Scientist: The target is an SCP-2 sterol transfer family protein from Fictibacillus: MNWDQWVNDIQKTEFLRPLVGNEAAKVSTEGKTICFTFTNTITGKERSILLSGHDEELRLVCTGECTLSTLIKKGKLSFTGTYREQLKLDSLLYLARSEQSRPKEMV

The starting antibody Fv is: VH: QVQLVQSGAEVKKPGASVKVSCKAFGYDIETNPIHWVRQAPGQGLEWVGWILPFIGHTRYAQKFQGRVTMTRDTSISTAYMELSRLRSDDTAVYYCAREGGIPRLPYFDYWGQGTMVTVSS VL: DIQMTQSPSSVSASVGDRVTIACQASQSVGIRLNWYQQRPGKAPQLLIYKASTLQSGVPSRFSGSGSGTDFTLTINSLQPEDFATYYCQQTYSLPYTFGGGTKLEIK

Folding the sequences together gives this model.
Amino acid sequence: MNWDQWVNDIQKTEFLRPLVGNEAAKVSTEGKTICFTFTNTITGKERSILLSGHDEELRLVCTGECTLSTLIKKGKLSFTGTYREQLKLDSLLYLARSEQSRPKEMV
Amino acid sequence: QVQLVQSGAEVKKPGASVKVSCKAFGYDIETNPIHWVRQAPGQGLEWVGWILPFIGHTRYAQKFQGRVTMTRDTSISTAYMELSRLRSDDTAVYYCAREGGIPRLPYFDYWGQGTMVTVSS
Amino acid sequence: DIQMTQSPSSVSASVGDRVTIACQASQSVGIRLNWYQQRPGKAPQLLIYKASTLQSGVPSRFSGSGSGTDFTLTINSLQPEDFATYYCQQTYSLPYTFGGGTKLEIK
Repeated sequence: MNWDQWVNDIQKTEFLRPLVGNEAAKVSTEGKTICFTFTNTITGKERSILLSGHDEELRLVCTGECTLSTLIKKGKLSFTGTYREQLKLDSLLYLARSEQSRPKEMV
Repeated sequence: QVQLVQSGAEVKKPGASVKVSCKAFGYDIETNPIHWVRQAPGQGLEWVGWILPFIGHTRYAQKFQGRVTMTRDTSISTAYMELSRLRSDDTAVYYCAREGGIPRLPYFDYWGQGTMVTVSS
Repeated sequence: DIQMTQSPSSVSASVGDRVTIACQASQSVGIRLNWYQQRPGKAPQLLIYKASTLQSGVPSRFSGSGSGTDFTLTINSLQPEDFATYYCQQTYSLPYTFGGGTKLEIK
């Protein structure tokens, strides 16, 4: 999966720009780890949530072929965030897939 | 153990509004989308829209756009659907349903018992 | 909108019969096709998702098949509790549309 293109496509959509508050999201990968970096757009403060696993499992959650909670429960992904941070990430991924996969006439 | 419980039947005049509630039990309402589906008497199922309760984002079927509003109060585990400017062909049972499955392949795994809304002069 | 056409609109059959219900989409929906059972006076209940996967607790006499535009629900060895209306649903694109229903009557 082209993660740089995926992040660029998501960052172009209006629903990610302050959809869940005053935060911008950035995705980076290193080995078996995806890092979601959230930057408060008002204060500039950053925080990171690490999602770790094989590229295929990460691709599955990002494409909507599996849920984040299912892969964490099965031990296929590990996640450093809180439960509410998991819900936030699930919501962002849900909306990002909807925007990328929807026919334009449905918008 | 998962259960969705809806508010009771409503009788309304044309031009009025109705607000139907859907209370979730046995799971965290913030974890799953909630859909609304209606069924006119003797007729089939018609999708009205959905809400993502954690963030409040909604989508509505085009025919309801401008007349329907879906909201939630997660502190009491409840989703709402409000339909305005009612007309006789809005007479139906209104269901809430929880979206289960994987995001790419969703299904409605739990349904409320339905709320009959009757619109008559 | 994707239109879903079910046939037949009603069918009468005897206990022990094999019943087949067809569902046709106006465009390809891949395997994003669900089946619901609705008993008189009750809410619908999920029977089958992903065209062919049985929901937990659904008897094995139910089966689903198909992909793309043509789908089939089959009930082997019909039982008295199978008296209901059956709906297909596509989840390829919003609005998620249902078929018109097939009412199954037991002779």

Where do they meet?

Colleague: Numbering runs sequentially along each chain, with H: and L: marking the antibody's heavy and light chains and target residues unprefixed. CDR-H1 and CDR-H2 cover a helical surface including R84, L87, Y94 and L95, while CDR-H3 reaches the loop around G64 and E65. All structures and outcomes here are computed predictions, with no lab measurement.

Scientist: Take H:W50->Y + L:S93->G. H:W50 rests against Y94, and L:S93 has no steady contact. Is the pair worth keeping?

Colleague: Yes, predicted binding improves, making this the working design. H:Y50 still meets Y94, L:G93 makes no lasting contact, and H:L52 loses S91. These contacts don't explain the gain.

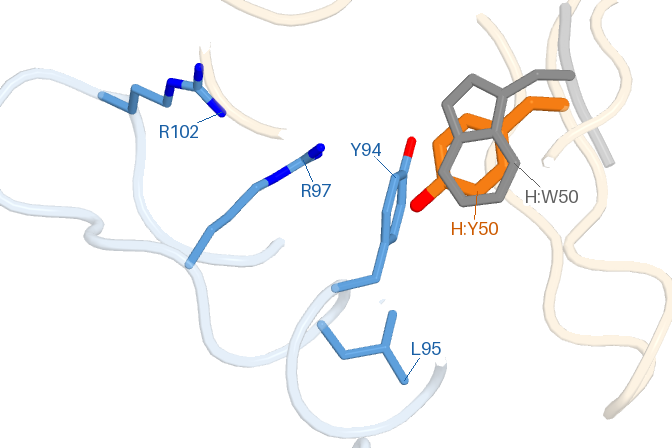
H:W50->Y, with the old side chain gray, the new one orange, and target Y94, L95, R97 and R102 blue. Here and below, any dashes link polar atoms that lie close in one sampled model; only those that persist from model to model count as bonds in the text.

Scientist: H:F54 lies against R84, L87 and K88, and H:I55 against L19 and S91. Would H:F54->V + H:I55->W bind more weakly or more strongly?

Colleague: Much more weakly, the prediction says, with no reliable placement on the target. Valine may leave a gap, or tryptophan may crowd its neighbors.

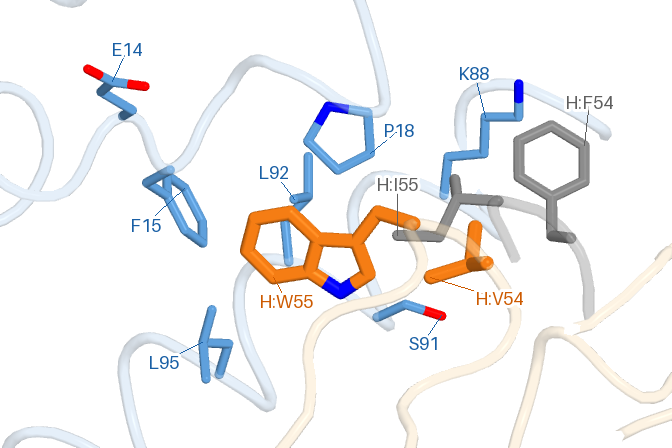
H:F54->V + H:I55->W near target P18, K88, S91 and L95.

Scientist: H:P33 touches Y94, while L:L94 now has no steady partner. Is H:P33->L + L:L94->Y a stronger or weaker candidate?

Colleague: Far weaker, as modelled, and its pose is uncertain. Losing proline could reshape CDR-H1, but this pair alone can't assign blame.

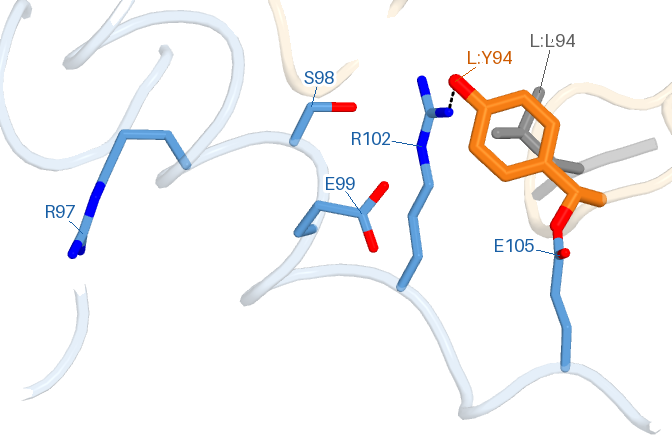
L:L94->Y near target R97, S98, E99 and R102.

Scientist: Should H:Y50->W alone, reverting the ring against Y94, count as a gain in binding?

Colleague: No, it is predicted to lose binding. Tryptophan still touches Y94, so perhaps the smaller tyrosine fits better. This isolates a preference for H:Y50.

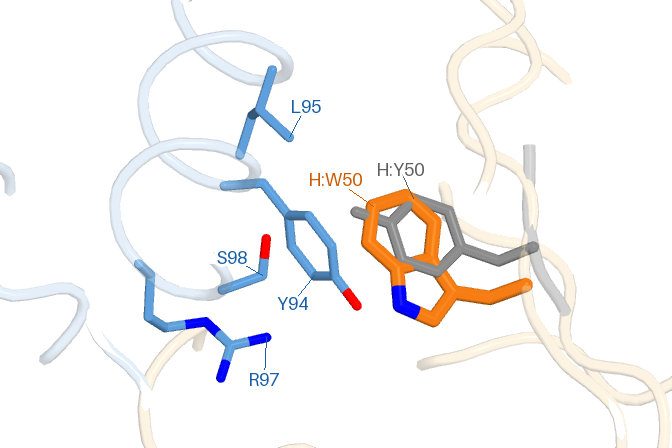
H:Y50->W near target Y94, L95, R97 and S98.

Scientist: H:I55 contacts L19 and S91, and H:P103 contacts G64. Would H:I55->Q + H:P103->S be worth adopting?

Colleague: No, expected binding falls sharply, and no dependable pose emerges. Both mutations add polarity, which may spoil packing, and serine could also loosen CDR-H3.

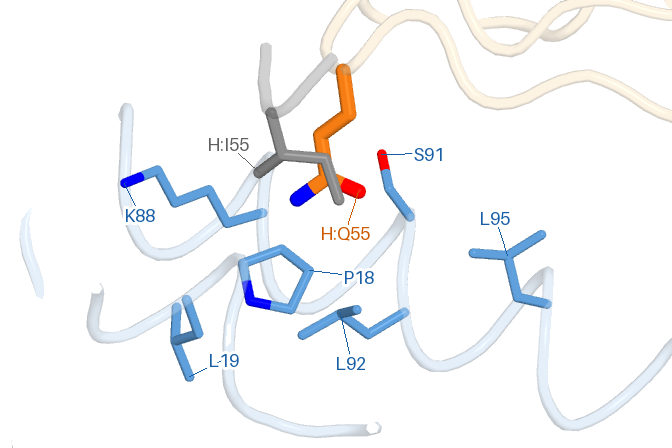
H:I55->Q near target L19, S91, L92 and L95.

Scientist: H:E30->W + H:F54->D replaces a salt bridge to R84 and the ring against R84, L87 and K88. Weaker or stronger than the working design?

Colleague: Far weaker in the prediction, with the complex left unresolved. Tryptophan can't pair charges with R84, and aspartate is probably a poor partner for L87.

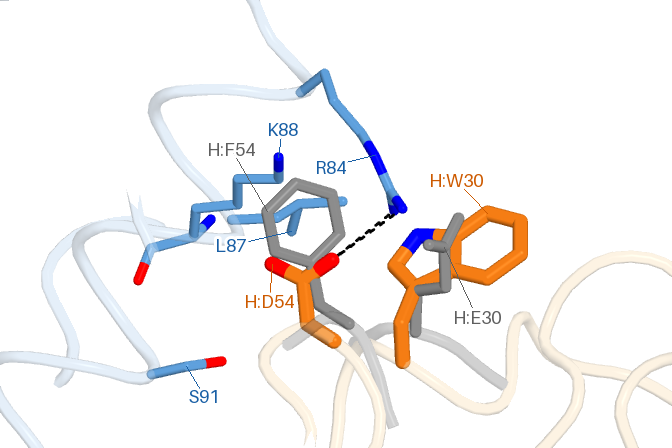
H:E30->W + H:F54->D near target R84, L87, K88 and S91.

Scientist: H:Y50->W + H:F54->V changes that same ring and the one against Y94. What sort of candidate results?

Colleague: A much weaker one by prediction, lacking a trustworthy pose. H:Y50->W alone costs less, so valine probably adds harm, being too short to cover what phenylalanine does.

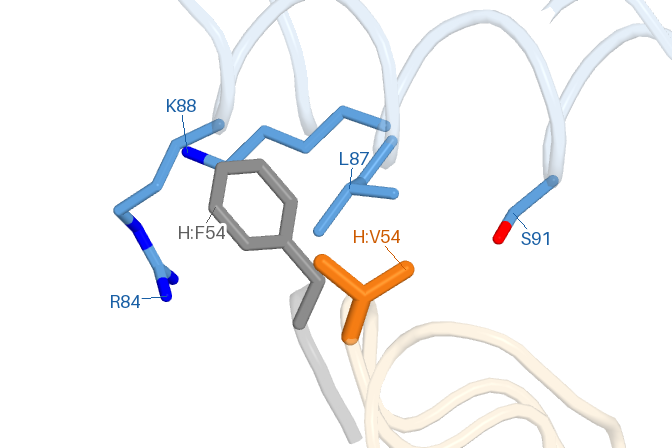
H:F54->V near target R84, L87, K88 and S91.

Scientist: In H:L105->H + L:G93->S, neither old residue steadily touches the target. Does this design gain binding?

Colleague: Yes, a gain is predicted, and it becomes the working design. Neither new residue holds a contact either, so the cause is unclear and neither mutation gets sole credit.

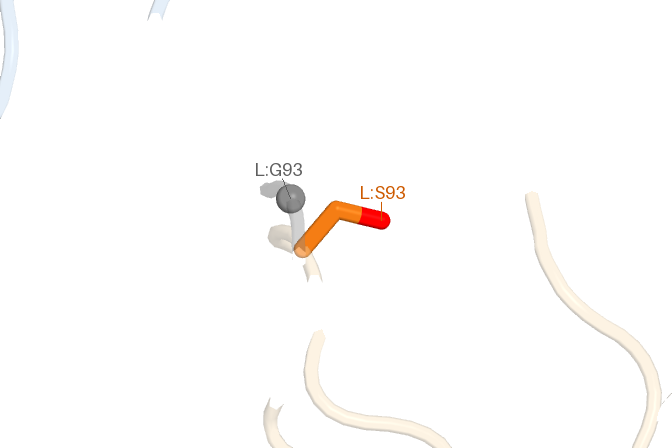
L:G93->S, with no target residue close enough to draw.

Scientist: H:L52 sits against Y94 and L95. H:R104 forms a salt bridge with E65 and a backbone hydrogen bond with G64. Is H:L52->F + H:R104->P worth keeping?

Colleague: No, computed binding drops steeply, leaving no convincing arrangement. Proline lacks both the charge and the backbone NH, while phenylalanine may be too bulky. Either could be responsible.

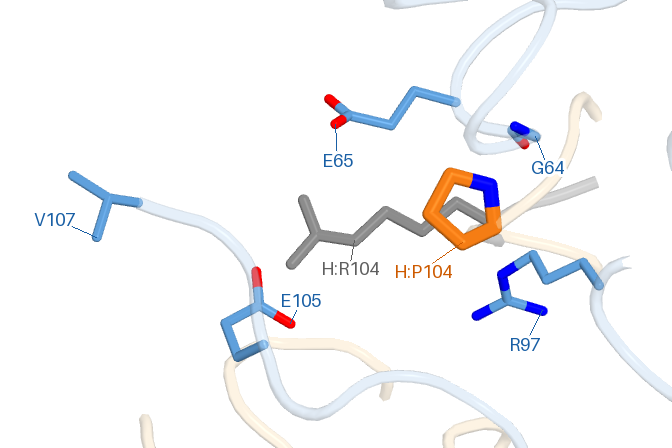
H:R104->P near target G64, E65 and R97.

Scientist: H:P33 leans on Y94, and H:R59 now only grazes S98. Would H:P33->T + H:R59->V weaken or strengthen binding?

Colleague: It is expected to weaken it. H:T33 only brushes Y94, H:V59 has no stable contact, and H:I55 loses L19. Looser packing is a plausible cause, though the mutations aren't separated.

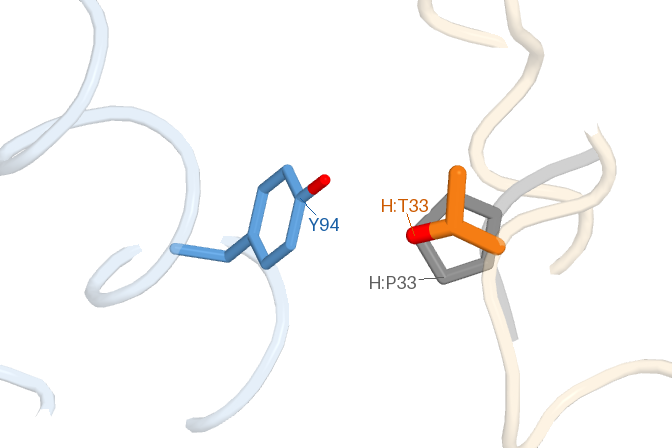
H:P33->T beside target Y94.

Scientist: H:Y50 and H:E99 both touch Y94, and the glutamate also hydrogen-bonds to it. Is H:Y50->V + H:E99->W a stronger or weaker candidate?

Colleague: Much weaker, as computed, and it can't be placed with confidence. Y94 would lose both an aromatic neighbor and a hydrogen-bond acceptor, which may explain it.

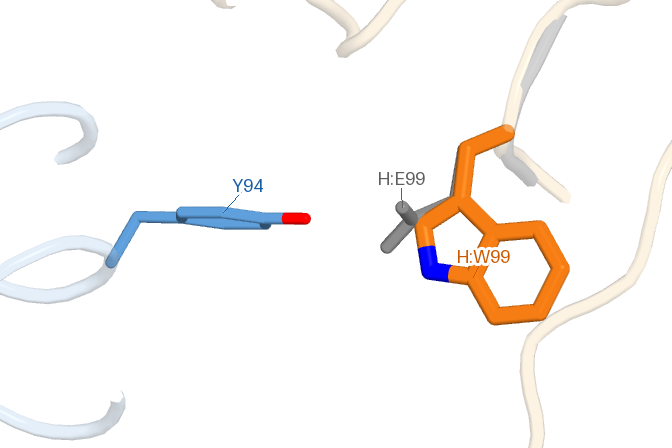
H:E99->W beside target Y94, with the variant laid onto the earlier design's pose.

Scientist: L:L94 has no steady contact. Is L:L94->Y alone a gain-of-binding mutation?

Colleague: No, predicted binding is about the same, so leucine stays. The tyrosine hydrogen-bonds to target Y94, showing that an added contact needn't help. It also suggests H:P33->L drives the earlier paired loss, although the background differs.

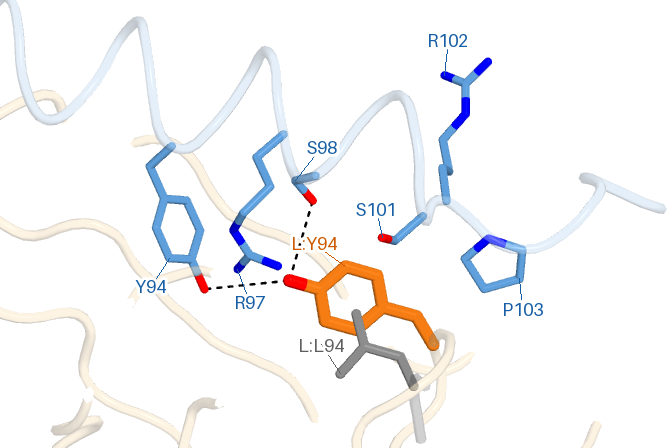
L:L94->Y near target Y94, R97, S98 and R102.

Scientist: H:L52 covers Y94 and L95, and H:I55 currently reaches L19, S91 and L95. Would H:L52->H + H:I55->L be worth adopting?

Colleague: No, modelled binding declines greatly. H:H52 retains only Y94, and H:L55 just skims S91. Neither holds L19 or L95, suggesting this patch needs nonpolar side chains of a particular shape.

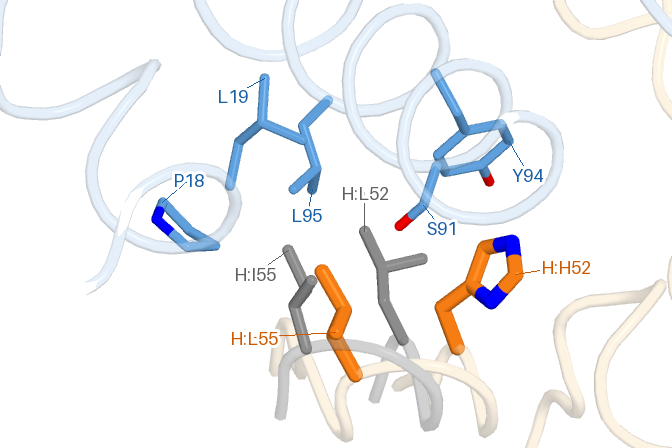
H:L52->H + H:I55->L near target L19, S91, Y94 and L95.

Scientist: H:E99->R replaces only the glutamate hydrogen-bonded to Y94. Weaker or stronger?

Colleague: Far weaker, by prediction, with no credible pose. Arginine, like tryptophan, is larger and can't accept that hydrogen bond, so size, bonding or both probably matter.

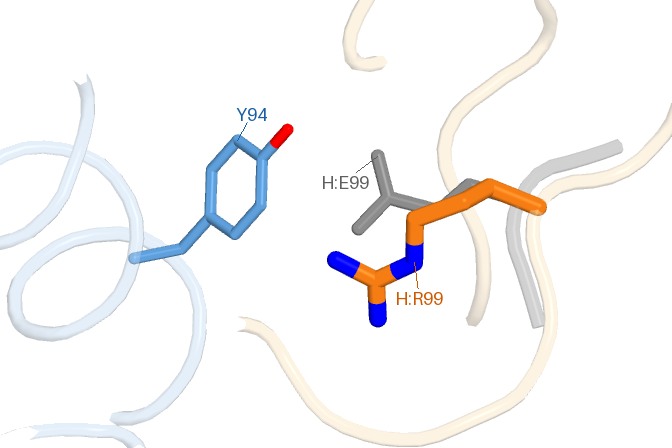
H:E99->R beside target Y94.

Scientist: H:G101 lightly touches T67. Does H:G101->D make a stronger or weaker candidate?

Colleague: Stronger, the prediction says, and it joins the working design. H:D101 only brushes E65, C66, T67 and T70, but H:P103 gains packing against T67 and Y94, and H:H105 hydrogen-bonds to E65. Aspartate may act indirectly, settling CDR-H3 against the target.

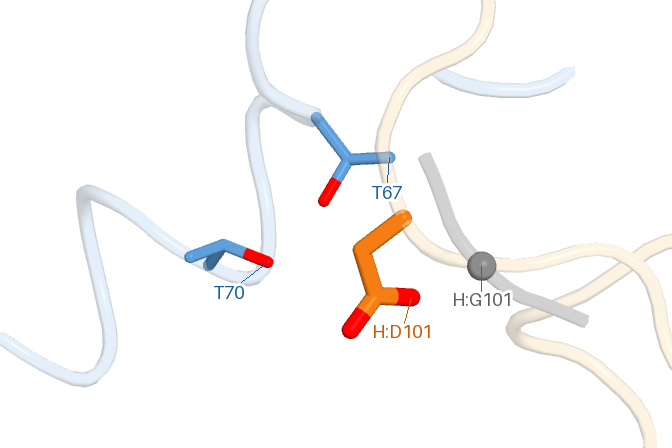
H:G101->D near target T67 and T70.

Scientist: Which design is best overall?

Colleague: The one carrying H:W50->Y + H:G101->D + H:L105->H, with the starting light chain. It is predicted to bind far better than the start, with moderate confidence in its interface: VH: QVQLVQSGAEVKKPGASVKVSCKAFGYDIETNPIHWVRQAPGQGLEWVGYILPFIGHTRYAQKFQGRVTMTRDTSISTAYMELSRLRSDDTAVYYCAREGDIPRHPYFDYWGQGTMVTVSS VL: DIQMTQSPSSVSASVGDRVTIACQASQSVGIRLNWYQQRPGKAPQLLIYKASTLQSGVPSRFSGSGSGTDFTLTINSLQPEDFATYYCQQTYSLPYTFGGGTKLEIK

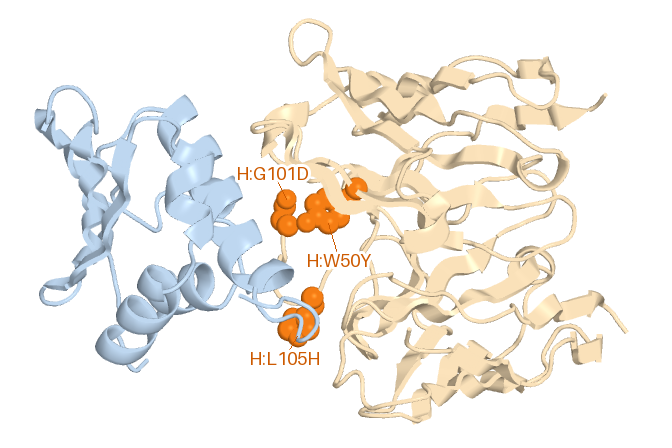
The final complex, with the target pale blue, the binder pale orange and side chains that differ from the start as orange spheres.

Scientist: So what does this target want from a binder?

Colleague: The predictions favor surrounding Y94 with tyrosine at H:50, a hydrogen-bond-accepting glutamate at H:99 and a compact proline at H:33. Nearby they favor aromatic H:F54 against R84, L87 and K88, aliphatic H:L52 and H:I55 over L95 and L19, and acidic H:E30 opposite R84. At the target's loop, they favor H:D101, rigid H:P103, and H:R104 and H:H105 as polar partners for E65.

Single mutations support the choices at H:50, H:99 and H:101, while the rest depend on pairs and contacts. The predictions argue against shrinking H:F54, adding bulk or polarity at H:52 and H:55, replacing the contacting prolines, or putting a large or positive side chain at H:99.